Q: A helical leucine on the target, gamma-glutamylcyclotransferase from Comamonadaceae, lies among hydrophobic side chains of the starting nanobody.

The target is: MPEGLQRYVFVYGTLRRSGRNDINRLEPTPQFIGMGAVRGRLYHIDWYPGLTLGSDEAVDVVGEVYAIEPALEALLDGYEGIESGLDSEYFKRDLEIDVDGRAYPCLVYEANPAFVRGKTLIGHGDWILFSSGANSIS

The nanobody is: EVQLVESGGGQVETGGSLRLSCQASGSISNIYGMAWFRQRPGKEREFVATIYNYSSLKTYGSSVKGRFTISRDNAKSTVYLQMNSLKPEDTAVYYCYALKDHGNSWGQGTQVTVSS

Computed backbone of the complex, before any changes:
């Protein structure tokens, strides 16, 4: 990484505000930038989701963009089980994400396709909407 | 204690337009966003559109994208769903839903009927 480059992360699952592992409870404290979306597929894996990228059958997967310090990125890598090779549950990706008309170069944790096989798609693309009971009421 | 009241439903011919309103009242300070869902006859409740507070982000279900527009009037605590180019398949009960930190609120629903 270039020295002094600001790091941003896009979180779409349990790390979102009010999520099970809300990123705002972690240290060093992140700075909320805003909301954005990524084209892809959002899967209900278990108590947590997984995003796969690409244009095929893609929806707007909703998330939050935060500015983070390197120590927080290291903590997040541990949470997501980042490993070299094909056995990682998640892979690190870099994507530009629009937040209110401005593009941010964001880290995204993309689910390994092997871990989403047979899992249910969340067709509206919003984990907080899904997990807060909108679908369980119906 | 959020209360949501939908209005604007009714009967319209294919190709017509309707505008639904959802007015929120009560403890609204913790609402992140508002969504529309619908339940078509014999179907499960399905996503229509979402609008997020303090963001320009809006999302739409694939079957309504390009025809429906969600919008908000913060002064009135009201969210709207403009429905254009209506089809018989849009016949459903439309529900407003408030996304909150804890607890969730649904409106009672408003019927939309699109005749051939």
């Amino acid at each position: 990484m270039p020295e002094g480059l600001q790091r941003y992360v896009f979180v779409y699952g349990t790390l979102r505000r009010s999520g099970r592992n809300d990123i705002n409870r972690l240290e060093p404290t992140p700075q909320f930038i805003g909301m954005g979306a990524v084209r892809g597929r959002l899967y209900h894996i278990d108590w947590y989701p997984g995003l796969t990228l690409g244009s095929d059958e893609a929806v707007d997967v909703v998330g939050e963009v935060y500015a983070i310090e390197p120590a927080l990125e290291a903590l997040l890598d541990g949470y997501e089980g980042i490993e070299s090779g094909l056995d990682s549950e998640y892979f690190k990706r870099d994507l530009e994400i629009d937040v209110d008309g401005r593009a941010y170069p964001c880290l995204v944790y993309e689910a390994n396709p092997a871990f989403v096989r047979g899992k249910t798609l969340i067709g509206h693309g919003d984990w907080i909407l899904f997990s807060s009971g909108a679908n369980s009421i119906s | 204690e959020v209360q949501l009241v939908e209005s604007g439903g009714g009967q319209v011919e294919t190709g017509g337009s309707l505008r639904l309103s959802c007015q929120a009242s009560g403890s609204i300070s913790n609402i992140y966003g508002m969504a529309w869902f619908r339940q078509r006859p014999g179907k499960e409740r399905e996503f229509v559109a979402t609008i997020y507070n303090y963001s320009s982000l809006k999302t739409y279900g694939s079957s309504v994208k390009g025809r429906f527009t969600i919008s908000r009037d913060n002064a009135k605590s009201t969210v709207y769903l403009q429905m254009n180019s209506l089809k018989p398949e849009d016949t459903a009960v439309y529900y407003c839903y408030a996304l909150k930190d804890h607890g969730n609120s649904w409106g009672q629903g408003t019927q939309v009927t699109v005749s051939s």

How should I read its mutants?

A: All structures and binding changes here come from computer prediction, not laboratory measurement. Each mutant is compared with the baseline, the best design so far. Substituted residues are the binder's, and the partners they touch are the target's. Numbering is sequential along each chain, not by antibody convention.

Q: In CDR2, Y52 rests on target M35 and V62 and hydrogen-bonds to D126, while Y54 grazes D100 and S56 hydrogen-bonds to it. What does Y52→D/Y54→W/S56→R do?

A: Computed binding goes down sharply, leaving no reliable pose. Aspartate beside target D126 may be repelled, though the substitutions aren't separated.

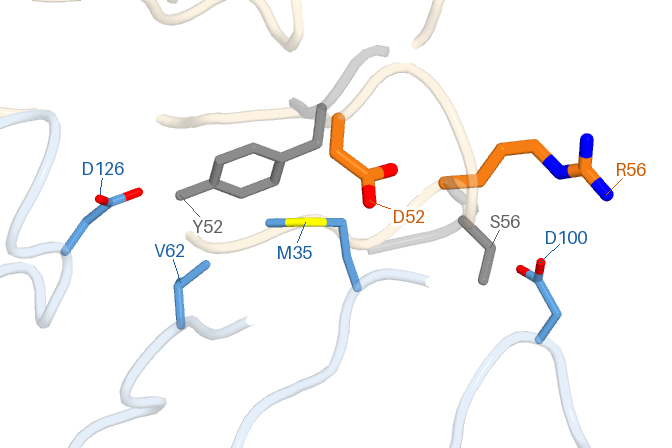
Y52→D/S56→R near target M35, V62, D100 and D126, with old side chains gray, new ones orange and target residues blue. Throughout, dashed lines are the polar contacts of just the one model drawn; the description keeps to bonds found in a majority of the models.

Q: T50 brushes target L129, and N104 in CDR3 hydrogen-bonds to the S132 backbone. What about T50→P/N104→L?

A: It is predicted to be very damaging, with no dependable placement. Leucine's side chain cannot make that bond, and proline may distort the strand.

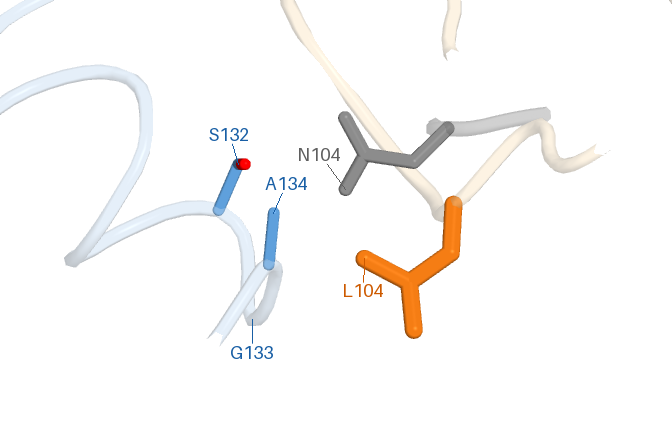
N104→L near target S132, G133 and A134.

Q: And H102→L, at a CDR3 position without a stable contact?

A: It is predicted to be tolerated, but isn't kept. Leucine finds no partner either, which probably explains the lack of change.

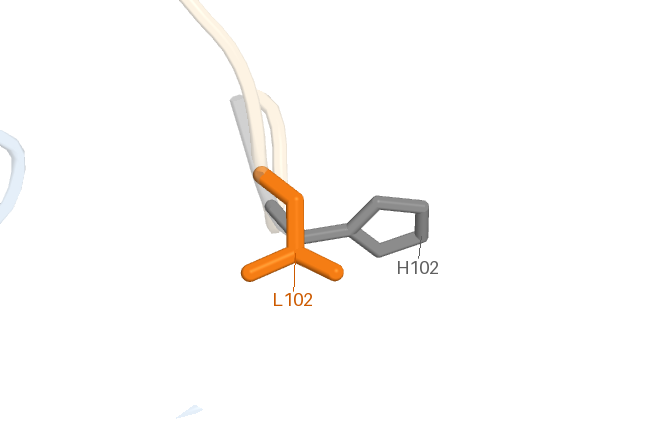
H102→L, with no target residue close enough to draw.

Q: Y32 in CDR1 lies against target R17 and hydrogen-bonds to S18, and T59 skims D60 and V62. How does Y32→I/Y52→K/T59→I fare?

A: Predicted affinity decreases steeply, and the pose is uncertain. Losing the Y52 ring from target M35 and V62 may contribute.

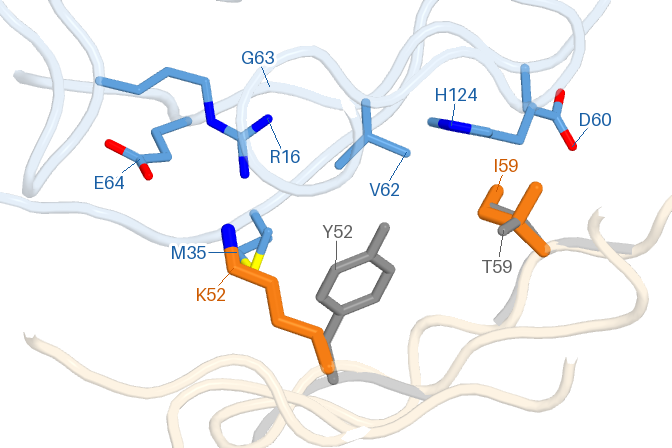
Y52→K/T59→I laid onto the earlier pose, near target R16, M35, D60, V62, G63, E64 and H124.

Q: In CDR3, Y97 touches target L129 and A134 and hydrogen-bonds to S132, while D101 bonds to S18. What about Y52→H/Y97→L/D101→L?

A: That is computed to be highly unfavorable, with no trustworthy pose. Replacing both tyrosines plausibly costs packing and hydrogen bonds together.

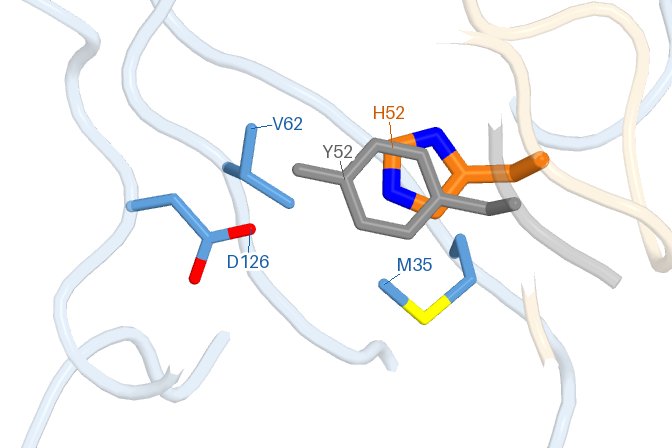
Y52→H near target M35, V62 and D126.

Q: What if Y32→K alone replaces the ring at target R17 and S18?

A: Computed binding goes up, making this the baseline. K32 has no lasting contact, so the contacts don't explain the gain, but the ring appears dispensable.

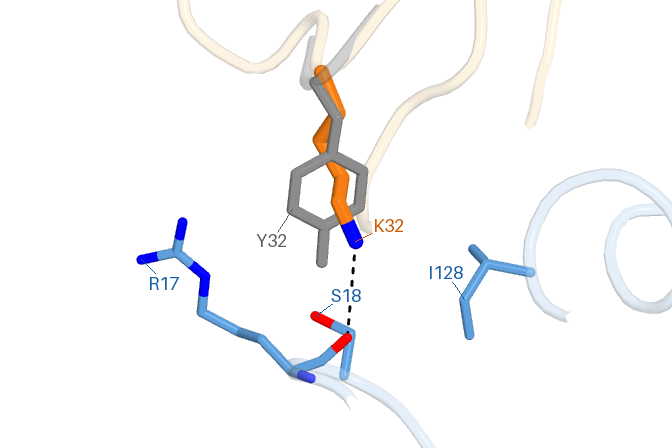
Y32→K near target R17, S18 and I128.

Q: Y52→M/Y97→I exchanges the tyrosines on target M35 and L129 for other hydrophobic residues. What happens?

A: Predicted affinity decreases greatly, and no clear pose emerges. Hydrophobicity alone seems insufficient at one or both positions.

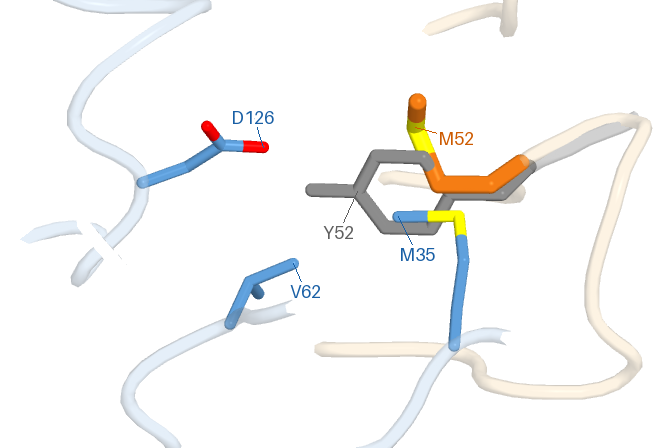
Y52→M laid onto the earlier pose, near target M35, V62 and D126.

Q: S55 meets target M35, and L99 in CDR3 meets I128. What of S55→T/L99→F?

A: Computed binding is about level, so the baseline stays. T55 retains M35, and F99 reaches I128, L129 and S132. Shifts elsewhere may offset this: binder Y52 trades V62 packing for a hydrogen bond to R16, and S56 loses its backbone bond to D100.

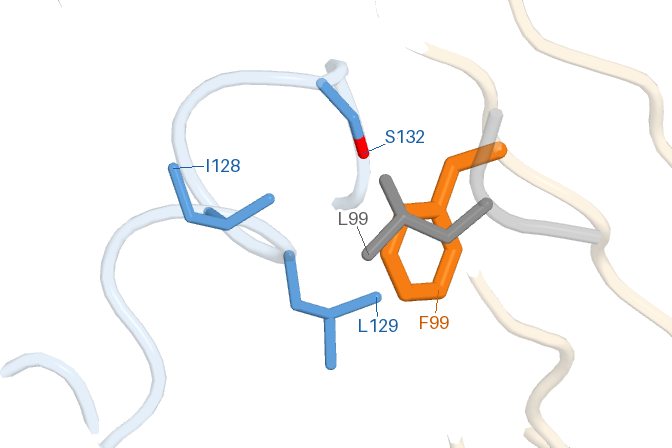
L99→F near target I128, L129 and S132.

Q: G33 in CDR1 has no regular partner, and S56 bonds to target D100. What about G33→T/S56→T?

A: It is computed to be favorable and becomes the baseline. T56 keeps the bonds and adds packing on D100, perhaps through its methyl group, though T33, still without a partner, could also matter. Binder K32 gains a bond to S18 as D101 loses one, and binder F47 and L99 lose packing on L129 and I128, respectively.

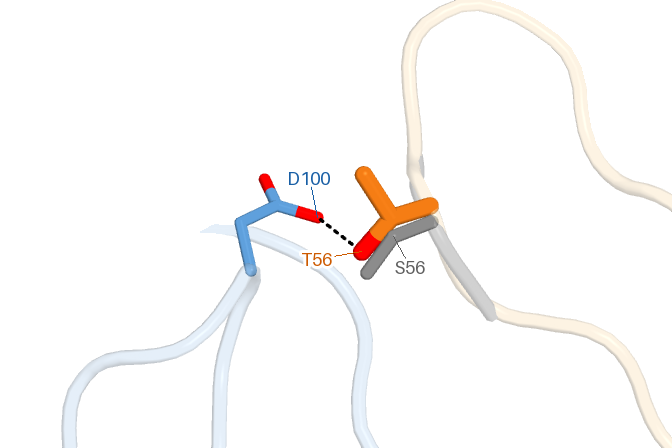
S56→T near target D100.

Q: Y52 and S55 both touch target M35, while L99 now only grazes I128 and S132. And Y52→I/S55→G/L99→F?

A: It is predicted to be severely damaging, with the pose unresolved. Since F99 is tolerated in an earlier mutant, suspicion falls on the CDR2 substitutions.

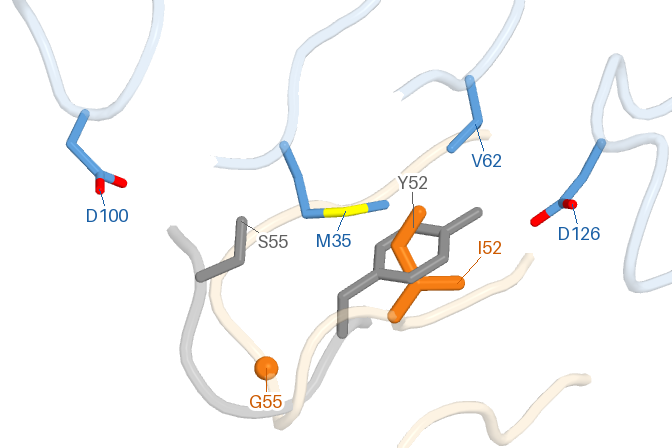
Y52→I/S55→G near target M35, V62, D100 and D126.

Q: T56 holds target D100, T59 touches D60, and N104 bonds to S132. What does T56→Y/T59→Y/N104→L do?

A: Computed binding goes far down, and the nanobody sits differently. Y56 has no stable partner, Y59 meets target P70, A71 and A74, and L104 meets L26. The lost hydrogen bonds may help set the original orientation.

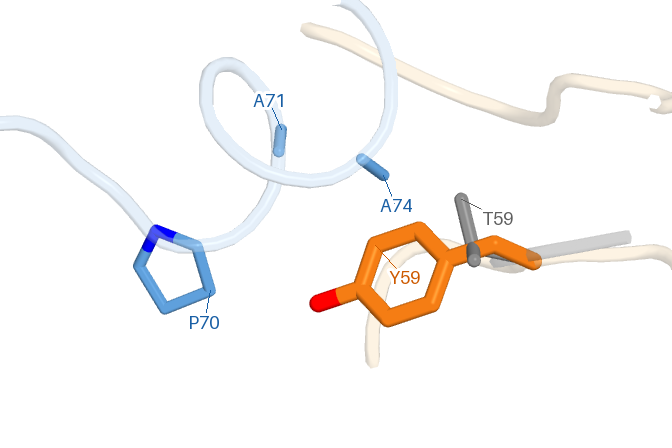
T59→Y near target P70, A71 and A74, with the old binder laid onto the new pose.

Q: L57 in CDR2 covers target M35, G36 and V62. How about L57→W/L99→T?

A: Predicted affinity decreases markedly. W57 adds A37 and T99 touches S132, but binder Y52 loses V62, T56 its backbone bond to D100, and K32 its bond to S18. Despite new framework contacts, the bulky indole may displace its neighbors.

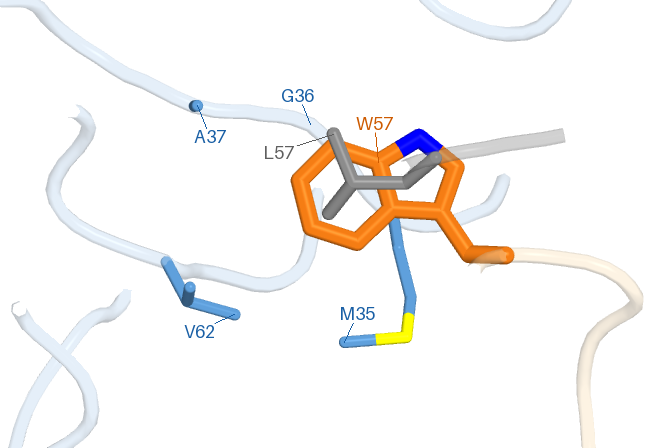
L57→W near target M35, G36, A37 and V62.

Q: And S55→G/T59→L, at the residues on target M35 and D60?

A: The pair is computed to be strongly unfavorable. G55 leaves M35 and only brushes D100, while L59 moves to V62. Binder F47 and Y54 gain packing, but a looser loop or the lost polar residue beside D60 may outweigh that.

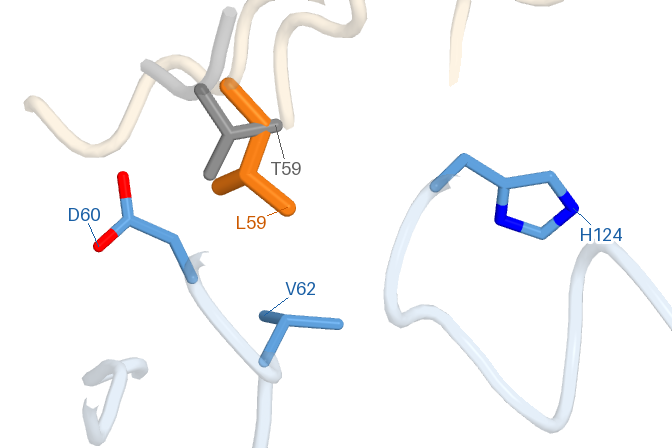
T59→L near target D60, V62 and H124.

Q: S55→Y/L57→R/Y97→F alters the cover on target M35 and the hydroxyl bonded to S132. What follows?

A: Computed binding goes down heavily, without a credible pose. Arginine probably suits the nonpolar patch poorly, although any of the three could contribute.

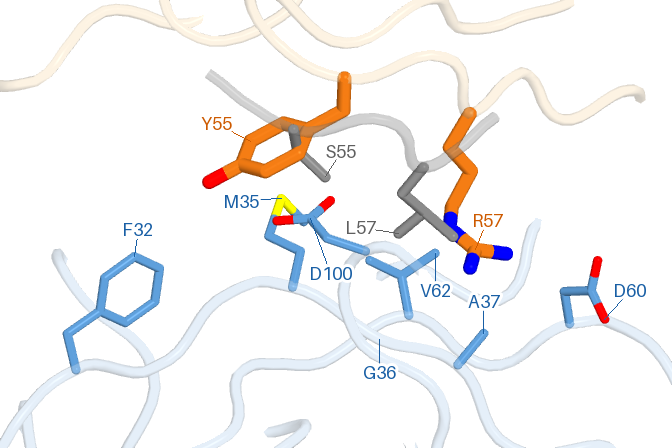
S55→Y/L57→R near target F32, M35, G36, A37, D60, V62 and D100.

Q: M34 in CDR1 and Y54 lack steady partners, and L99 still skims target I128 and S132. What about M34→V/Y54→G/L99→I?

A: This mutant is predicted to be advantageous and is carried forward. I99 nestles against I128, L129 and S132, and binder A35 and F47 gain L129. V34 has no partner, G54 grazes D100, and K32 loses S18 and nears the like-charged R17. Branched isoleucine may fit the helix better, but its effect isn't isolated.

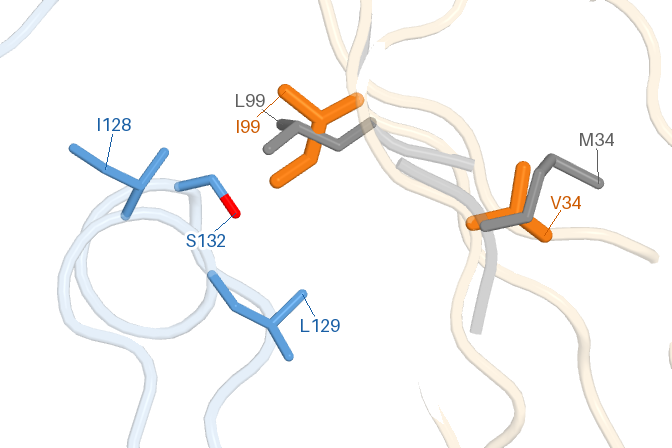
M34→V/L99→I near target I128, L129 and S132.

Q: T50 lightly touches target L129, and L57 sits on G36 and V62. How does T50→L/L57→R do?

A: It is computed to be very unfavorable, and no pose is dependable. Charge on a nonpolar patch is again a suspect, as is crowding near L129.

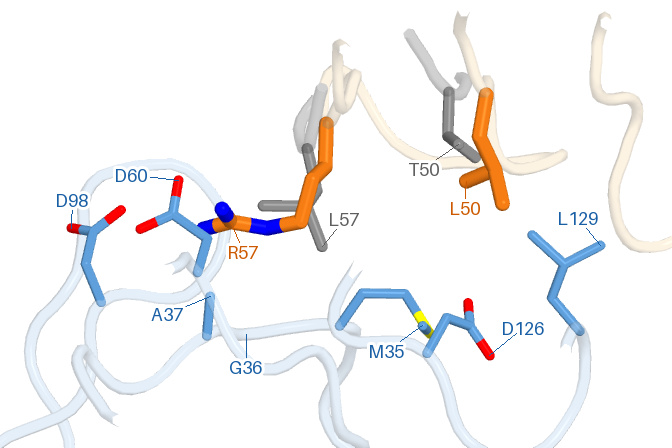
T50→L/L57→R near target M35, G36, A37, D60, D98, D126 and L129.

Q: What about N30→S, where CDR1 makes no consistent contact?

A: Predicted affinity is essentially unchanged, as is the baseline. S30 also stays off the target, and binder K32 moves away from R17 without evident benefit.

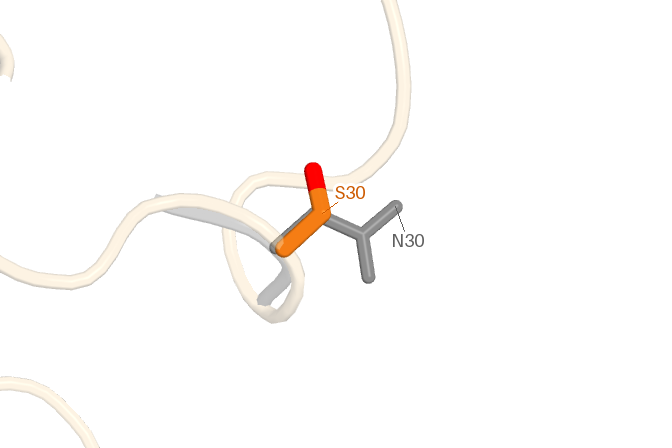
N30→S, with no target residue near enough to show.

Q: L57 touches target G36 and V62, and Y97 now bonds to both the side chain and backbone of S132. And L57→F/Y97→F?

A: Computed binding goes down substantially. F57 adds M35 and A37, and F97 packs against L129, S132 and A134 without those bonds. Binder T56 also loses its backbone bond to D100, and Y52 its packing on D126. The missing hydroxyl, the added bulk or both may be responsible.

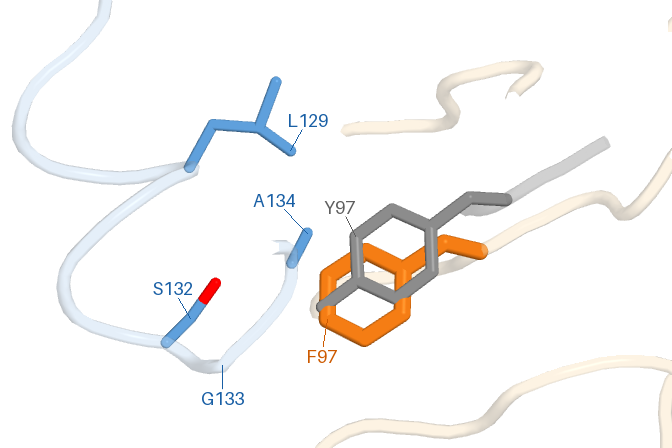
Y97→F near target L129, S132, G133 and A134.

Q: Which design is best overall?

A: It carries Y32→K/G33→T/M34→V/Y54→G/S56→T/L99→I. Predicted affinity increases greatly over the start, and the interface is modelled with confidence.

Its sequence is: EVQLVESGGGQVETGGSLRLSCQASGSISNIKTVAWFRQRPGKEREFVATIYNGSTLKTYGSSVKGRFTISRDNAKSTVYLQMNSLKPEDTAVYYCYAIKDHGNSWGQGTQVTVSS

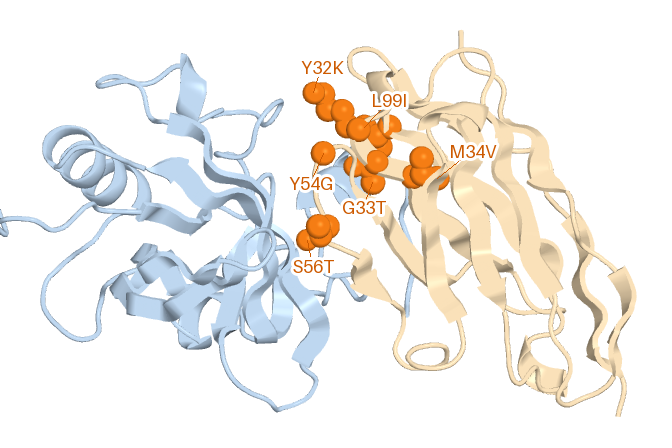
The final complex, with the target pale blue, the binder pale orange and side chains that differ from the start as orange spheres.

Q: What does this target want from a binder?

A: The predictions favor hydrophobic cover for target L129, supplied by binder A35, F37, F47, Y97 and I99, with Y97 and N104 hydrogen-bonding to S132. In CDR2 they favor Y52, whose ring meets M35 and V62 and whose hydroxyl can bond to D126. Around it, they prefer a small side chain at 55, threonine at 56 for target D100, and leucine at 57.

They disfavor mutants that replace binder Y52, T59, Y97 or N104, put glycine at 55, or bring arginine or an aromatic ring to 57. Those warnings all come from combined substitutions, so individual blame is uncertain. Extra packing alone doesn't ensure better predicted binding, particularly when hydrogen bonds are lost.